# Side-chain changes in a nanobody against an HxlR family regulator

The starting design is a nanobody (VHH) with no reliably predicted placement on its target, an HxlR family transcriptional regulator. Every structure and every effect on binding described here is computed rather than measured.

Target sequence: MTSSVTTYQCSVTATVDVAGGKWKPLIVHYLMDGTKRYGELRRLIGTVTQRSLTLQLRELELDGIVIREVFAEVPPRVEYTLTEFGRTLAPVLDAMKAWGDAYIERLGHPVLRESRADR

Starting nanobody: QVQLVETGGGLVQPGGSLRLSCTASGYSFSDSVNNWVRQAPGKGLEWLSGIDGVLDEPYYVDSVKGRFTISRDNAKNTLYLQMNSLQPDDTAVYFCARDGDIDFDDGFKYWGQGTQVTVSS

Backbone model:
Amino acid sequence: MTSSVTTYQCSVTATVDVAGGKWKPLIVHYLMDGTKRYGELRRLIGTVTQRSLTLQLRELELDGIVIREVFAEVPPRVEYTLTEFGRTLAPVLDAMKAWGDAYIERLGHPVLRESRADR
Amino acid sequence: QVQLVETGGGLVQPGGSLRLSCTASGYSFSDSVNNWVRQAPGKGLEWLSGIDGVLDEPYYVDSVKGRFTISRDNAKNTLYLQMNSLQPDDTAVYFCARDGDIDFDDGFKYWGQGTQVTVSS
Repeated sequence: MTSSVTTYQCSVTATVDVAGGKWKPLIVHYLMDGTKRYGELRRLIGTVTQRSLTLQLRELELDGIVIREVFAEVPPRVEYTLTEFGRTLAPVLDAMKAWGDAYIERLGHPVLRESRADR
Repeated sequence: QVQLVETGGGLVQPGGSLRLSCTASGYSFSDSVNNWVRQAPGKGLEWLSGIDGVLDEPYYVDSVKGRFTISRDNAKNTLYLQMNSLQPDDTAVYFCARDGDIDFDDGFKYWGQGTQVTVSS
């Protein structure tokens, strides 16, 4: 009998697979302060397409990071909430932000790098 | 201009089956969420089922799960509801409806005129 098992050579790769990319960090970030409806997330993120947001949320659900609830109203209300496990991504997001802040400072530090960072 | 037209309603005995169709013009089902809603005499609207065009994933209210099947045919721009094991409580006007894409601002934006289903004991 054969089984299907995900094998990672590096733990960082697992983190990137689950929570990396353009939209998933933002989705998790906005869910940290509570349950959100689909339209709320789309509005908060701004430039994400409906297709991308739907696929990203489904992947987060399959990975156990969010819970999706459908309430039978007219129209149906669909809500997303971080799981207890999903909330453990907070320090990962904090570290990403800290590194990103430092990186942006390096690019925008005007005296030594203005010809490249002037936008 | 978007139009939704339901067909397939009628009179059926308890335990019977019907298949409802909803044909769209001026728009395509392929990328949208499309839904079936009913209104029993003297009652409010009840959402029954929807199908997400992106995920191709059906959703059902518990009371119809296992008895009703939502599906679509993109080539014919048609949404279907197969209704089995019908009971008198299923008597209602059945509508197809398309959502407005965003929870904050919209009820269903597009509605058909409805088709009557009567299950008589």

Residues are numbered sequentially along each chain, not by an antibody scheme. Each variant is made from the baseline, the best design so far, and compared with it.

1. What happens when D103E and D106E lengthen two acidic side chains in the binder's CDR3? The variant performs about the same as the baseline in silico and is not kept. Glutamate keeps the negative charge and adds reach, but neither design settles on the target clearly enough to assign contacts.

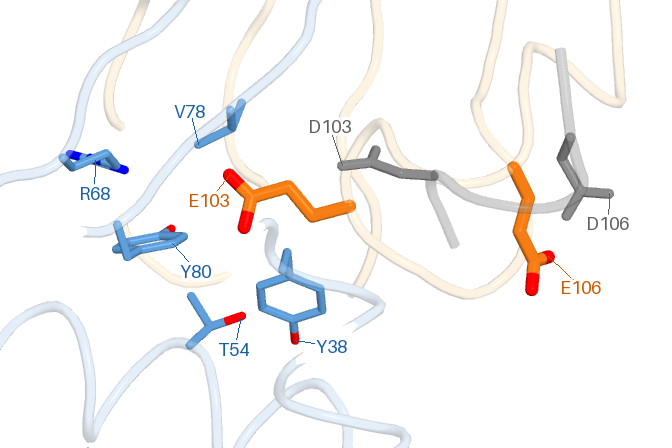
D103E and D106E with the old binder laid onto the new pose, showing old side chains in gray, new ones in orange and target Y38, T54, R68, V78 and Y80 in blue. In every panel, a dashed line is a polar contact in that particular model; the text follows the consensus of the predictions, so the two can differ.

2. Does F104Y, which adds a hydroxyl to a CDR3 ring, make a difference? The computed result is roughly a tie, so F104 stays. Placement is uncertain with either ring, leaving no contacts to compare.

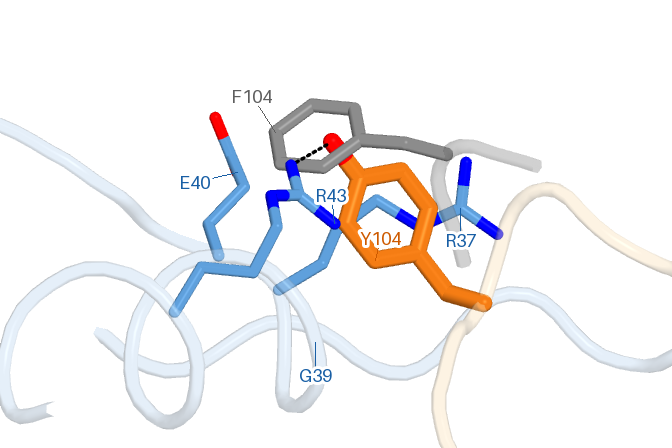
F104Y near target R37, G39, E40 and R43, with the old binder laid onto the new pose.

3. What about the same change further along CDR3, F108Y? This variant underperforms in silico and is dropped. The ring becomes more polar at its tip, but without a dependable pose the cause of the loss is unknown.

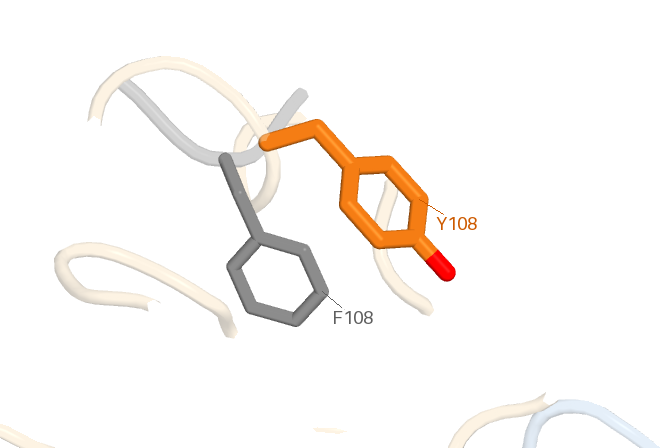
F108Y with the old binder laid onto the new pose and no target residue close enough to draw.

4. How does L55E in CDR2 fare together with F108I in CDR3? The pair underperforms the baseline in silico and is set aside. One change puts a charge in place of a hydrophobic side chain, and the other removes an aromatic ring. No reliable contacts show which matters.

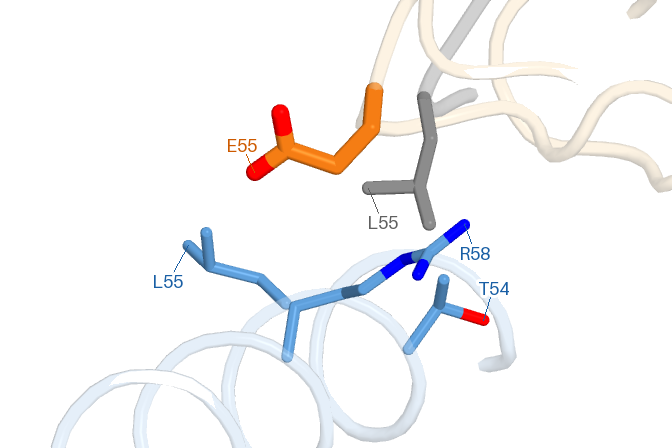
The binder's L55E beside target T54, L55 and R58.

5. What does D103S do in CDR3? It leaves the design about level in silico, and the starting design remains the baseline. Where the aspartate could not be placed, the small, neutral serine just grazes target R37, Y38 and G39, apparently too lightly to bring a gain.

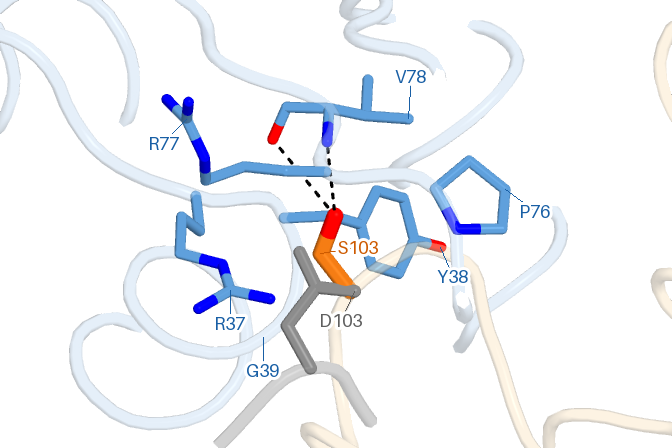
D103S with target R37, Y38, G39, P76, R77 and V78.

6. What follows from E57R in CDR2 combined with I102L in CDR3? The variant outperforms in silico and becomes the baseline. Neither position had a definite partner before. Now the binder's R57 forms a salt bridge with E61 on a target helix, and its L102 rests against target Y38. Arginine complements an acid that glutamate would repel, and leucine, which branches further from the backbone than isoleucine, may fit the tyrosine ring more easily. Either change or both could be responsible.

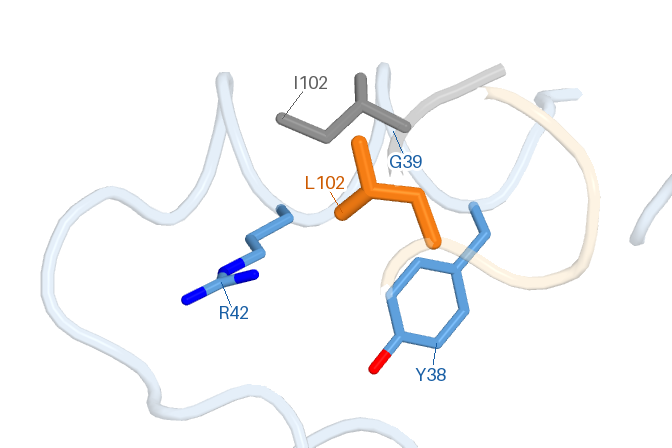
I102L beside target Y38, G39 and R42.

7. How does the new baseline respond to D99Q, near the start of CDR3? The variant underperforms by a wide margin in silico and is not kept. The binder's D99 has no persistent contact with the target, yet with the longer, neutral glutamine the pose becomes uncertain. The contacts do not explain this.

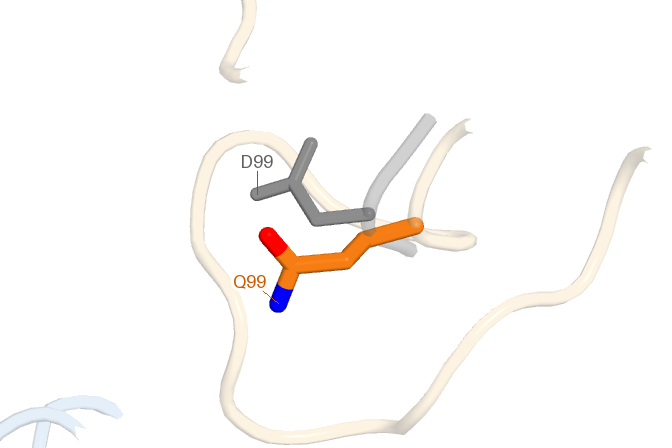
D99Q, with no target residue near enough to be drawn.

8. What comes of D31W in CDR1 with L102V in CDR3? In silico the pair underperforms heavily, and the baseline stands. The binder's D31 had formed a salt bridge with target R51 while L102 lay against target Y38; the variant has no clear placement. Tryptophan cannot supply the charge and valine has less reach, so either loss could contribute.

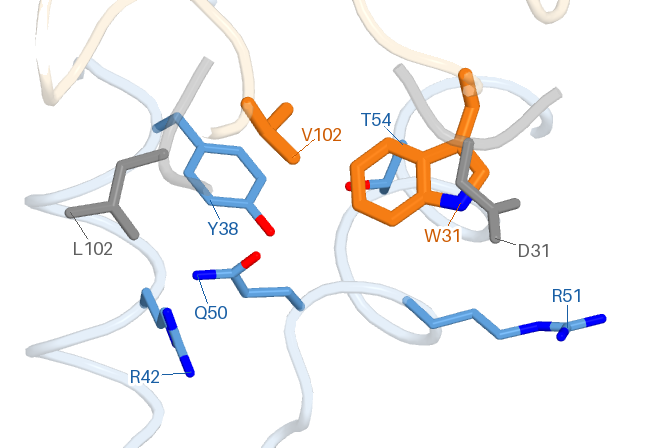
D31W and L102V with target Y38, R42, Q50, R51 and T54.

9. And if D31S is paired with G107L in CDR3? This variant also falls far below the baseline in silico and is dropped. Serine gives up the charge that paired with target R51. Leucine adds bulk and restricts the backbone where glycine only brushed target P75. Either could account for the loss of a settled pose.

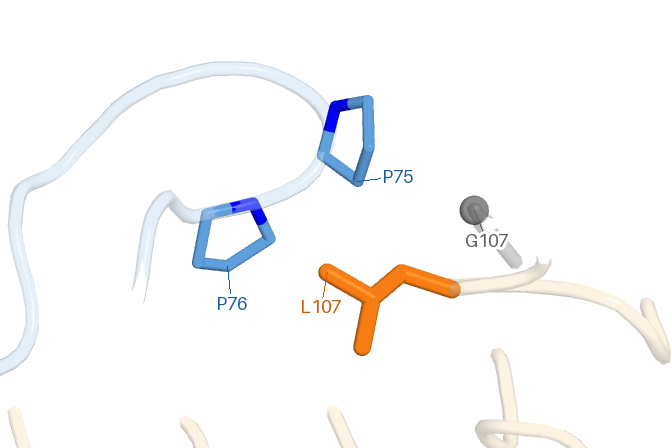
G107L near target P75 and P76, with the variant laid onto the earlier design's pose.

10. What if two CDR3 acids turn hydrophobic, through D101L and D103L? The variant underperforms in silico, so both aspartates stay. In the baseline, D101 only skims target Y38, R42 and Q50. D103 does much more: it nestles against target Y38 and V78, forms a salt bridge with R68 and hydrogen-bonds to Y80. Leucine can make neither polar link, which may be why the pose turns uncertain, though the two changes are not separated.

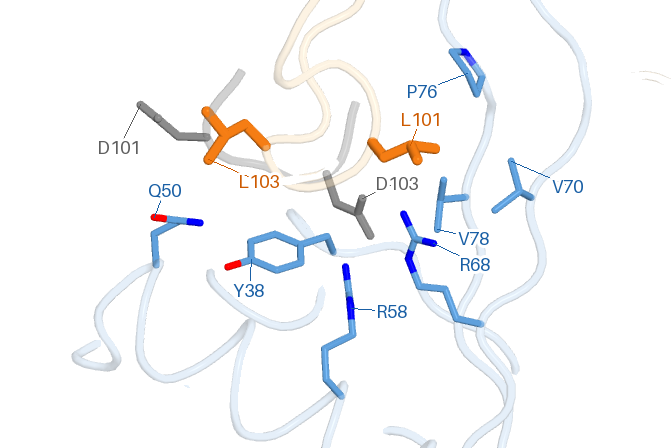
D101L and D103L near target Y38, Q50, R68 and V78, with the variant laid onto the earlier design's pose.

11. What is the effect of F108S alone in CDR3? It underperforms sharply in silico and is discarded. The binder's F108 lies against P75 and P76 in a target loop, whereas the serine variant cannot be placed reliably. Aromatic faces pair well with proline rings, and a small polar side chain probably leaves that surface uncovered.

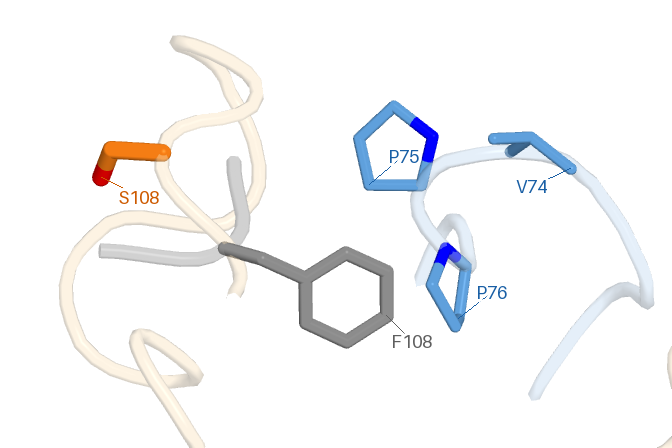
F108S beside target V74, P75 and P76.

12. How does the single CDR3 change D103T compare? It underperforms the baseline greatly in silico, and D103 is retained. Threonine can hydrogen-bond, but it lacks the charge for target R68, and its branched shape may sit differently among target Y38, V78 and Y80. No dependable pose remains, suggesting that this baseline relies on the aspartate.

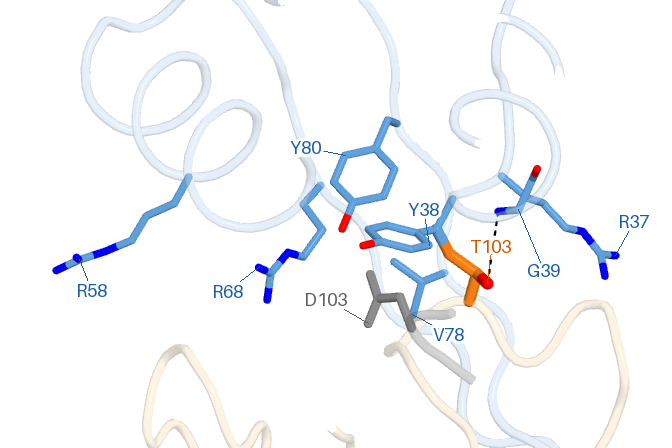
D103T among target Y38, R68, V78 and Y80.

13. What do D52F in CDR2 and F104Y in CDR3 do together? The result is a large underperformance in silico, and neither is kept. The binder's D52 had lain against target R58 in a salt bridge, and F104 had covered target P75, P76 and V78. The variant's placement is unresolved. Removing the ion pair or bringing a hydroxyl to a nonpolar patch could each be costly.

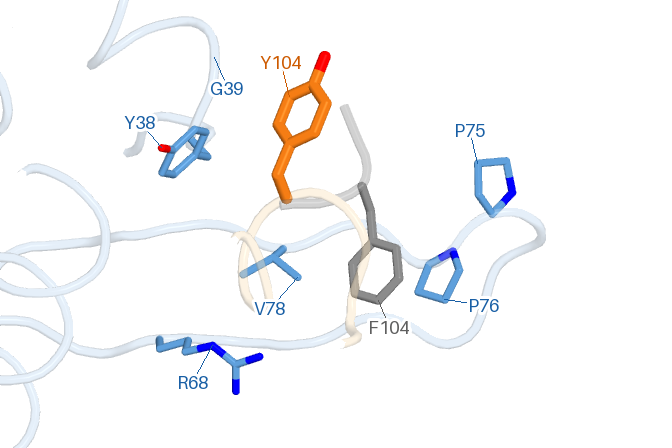
F104Y with target Y38, G39, R68, P75, P76 and V78.

14. Where do D103G and F108W, both in CDR3, leave the design? Far behind the baseline in silico, so both are dropped. Glycine removes the side chain that linked target R68 and Y80, while tryptophan may be too bulky for the spot against target P75 and P76. With no trustworthy pose, their effects cannot be told apart.

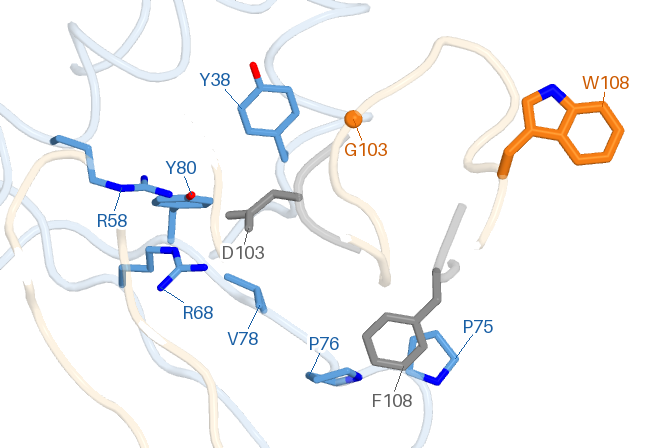
D103G and F108W near target Y38, R68, P75, P76 and Y80, with the variant laid onto the earlier design's pose.

15. What happens when Y59E replaces a CDR2 ring with an acid? The variant outperforms in silico and is carried forward as the baseline. The tyrosine's hydrogen bond to target R68 becomes a salt bridge, and contact with target V70 is preserved, so charge pairing is a plausible source of the gain. The pose also shifts. Binder V54 meets target R51, binder L55 meets target T54, and binder R57 comes near the like charge of target R68. Meanwhile binder D52 loses its contact and salt bridge with target R58, and binder D103 loses its bridge to R68. The outcome reflects this whole rearrangement.

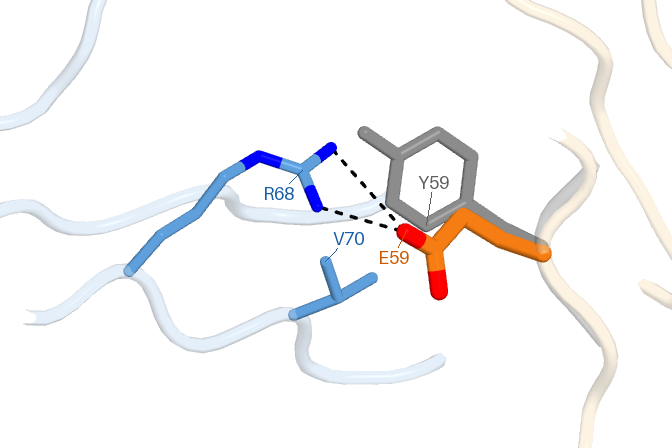
Y59E beside target R68 and V70, with the old binder laid onto the new pose.

16. How does V54L in CDR2 fare alongside D99Q in CDR3? Together they outperform the baseline in silico, and both are kept. Leucine touches the same target helix residues as valine, R51, T54 and L55, perhaps filling the space better. Q99 reaches target P76, where aspartate had no steady partner. Elsewhere, binder L102 gains a backbone hydrogen bond to target Q50, binder D103 regains target V78 and its bridge to R68, and binder D31 loses its bridge to target R51. D99Q alone was very costly in variant 7, so its effect seems to depend on context, possibly Y59E, V54L or both.

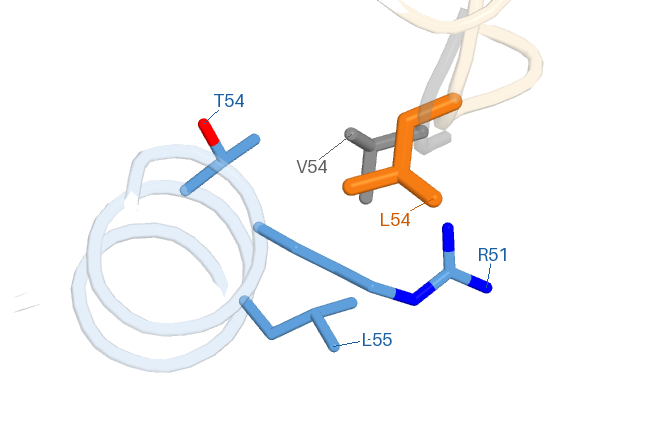
The binder's V54L with target R51, T54 and L55.

17. What results from shrinking a CDR2 side chain with L54A while enlarging one in CDR3 with L102W? The variant underperforms severely in silico and is rejected. Alanine scarcely reaches target R51, T54 and L55, which leucine had covered. W102 lies against target Y38, P76 and V78 instead of holding Q50. Binder D103 loses its links to target R68, V78 and Y80, possibly displaced by the large ring. New salt bridges form from binder D101 to target R42 and from binder D105 to target R43, and the two chains' L55 residues meet, but these evidently do not compensate. Either change could drive the loss.

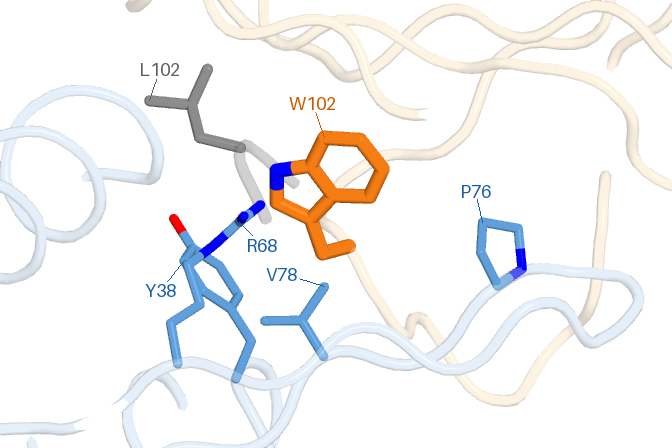
L102W among target Y38, R68, P76 and V78, with the old binder laid onto the new pose.

The best design overall is variant 16, carrying V54L, E57R, Y59E, D99Q and I102L. It far outperforms the starting design in silico, and its interface is predicted with moderate confidence.

Final nanobody: QVQLVETGGGLVQPGGSLRLSCTASGYSFSDSVNNWVRQAPGKGLEWLSGIDGLLDRPEYVDSVKGRFTISRDNAKNTLYLQMNSLQPDDTAVYFCARQGDLDFDDGFKYWGQGTQVTVSS

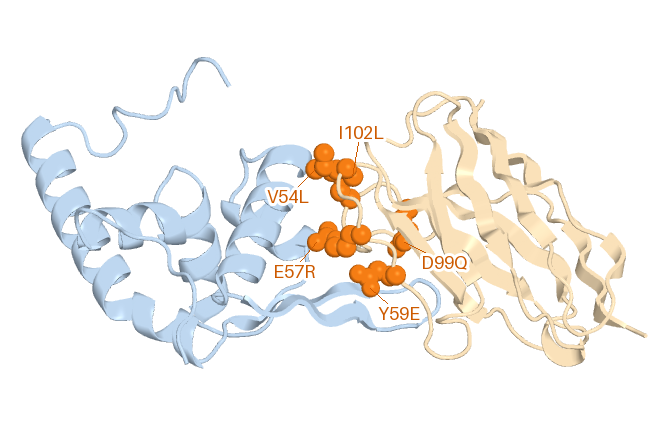
The whole final complex, with the target pale blue, the binder pale orange and the side chains that differ from the start as orange spheres.

Against this target, the predictions favor acids placed beside its arginines. The binder's E59 and D103 both pair with target R68, and D103 also hydrogen-bonds to target Y80 while fitting against Y38 and V78. Binder D105, which was never varied, pairs with target R37. The case for binder R57 is less clear: it arrived in a successful pair of changes but ends up against the like-charged target R68.

The predictions also favor nonpolar cover for the target's loop and strand from A72 to V78. The binder's F104 and F108 supply aromatic faces for the prolines, with Q99 alongside and framework residues L45, W47 and V61 meeting target V74 or A72. On the target helix running through Q50 to R58, the modelled fit uses medium-sized hydrophobic residues, the leucines at binder positions 54, 55 and 102.

Once this interface is in place, the predictions argue against replacing the binder's D103 with a neutral residue or taking the ring from F108. Tyrosine at 104, tryptophan at 108, alanine at 54 and valine or tryptophan at 102 also appear in losing variants, as do replacements of D31, D52, D101 and G107, though those losses all involve paired changes. The favored design keeps the charge pairing at target R68 and the nonpolar contacts on either side of it together.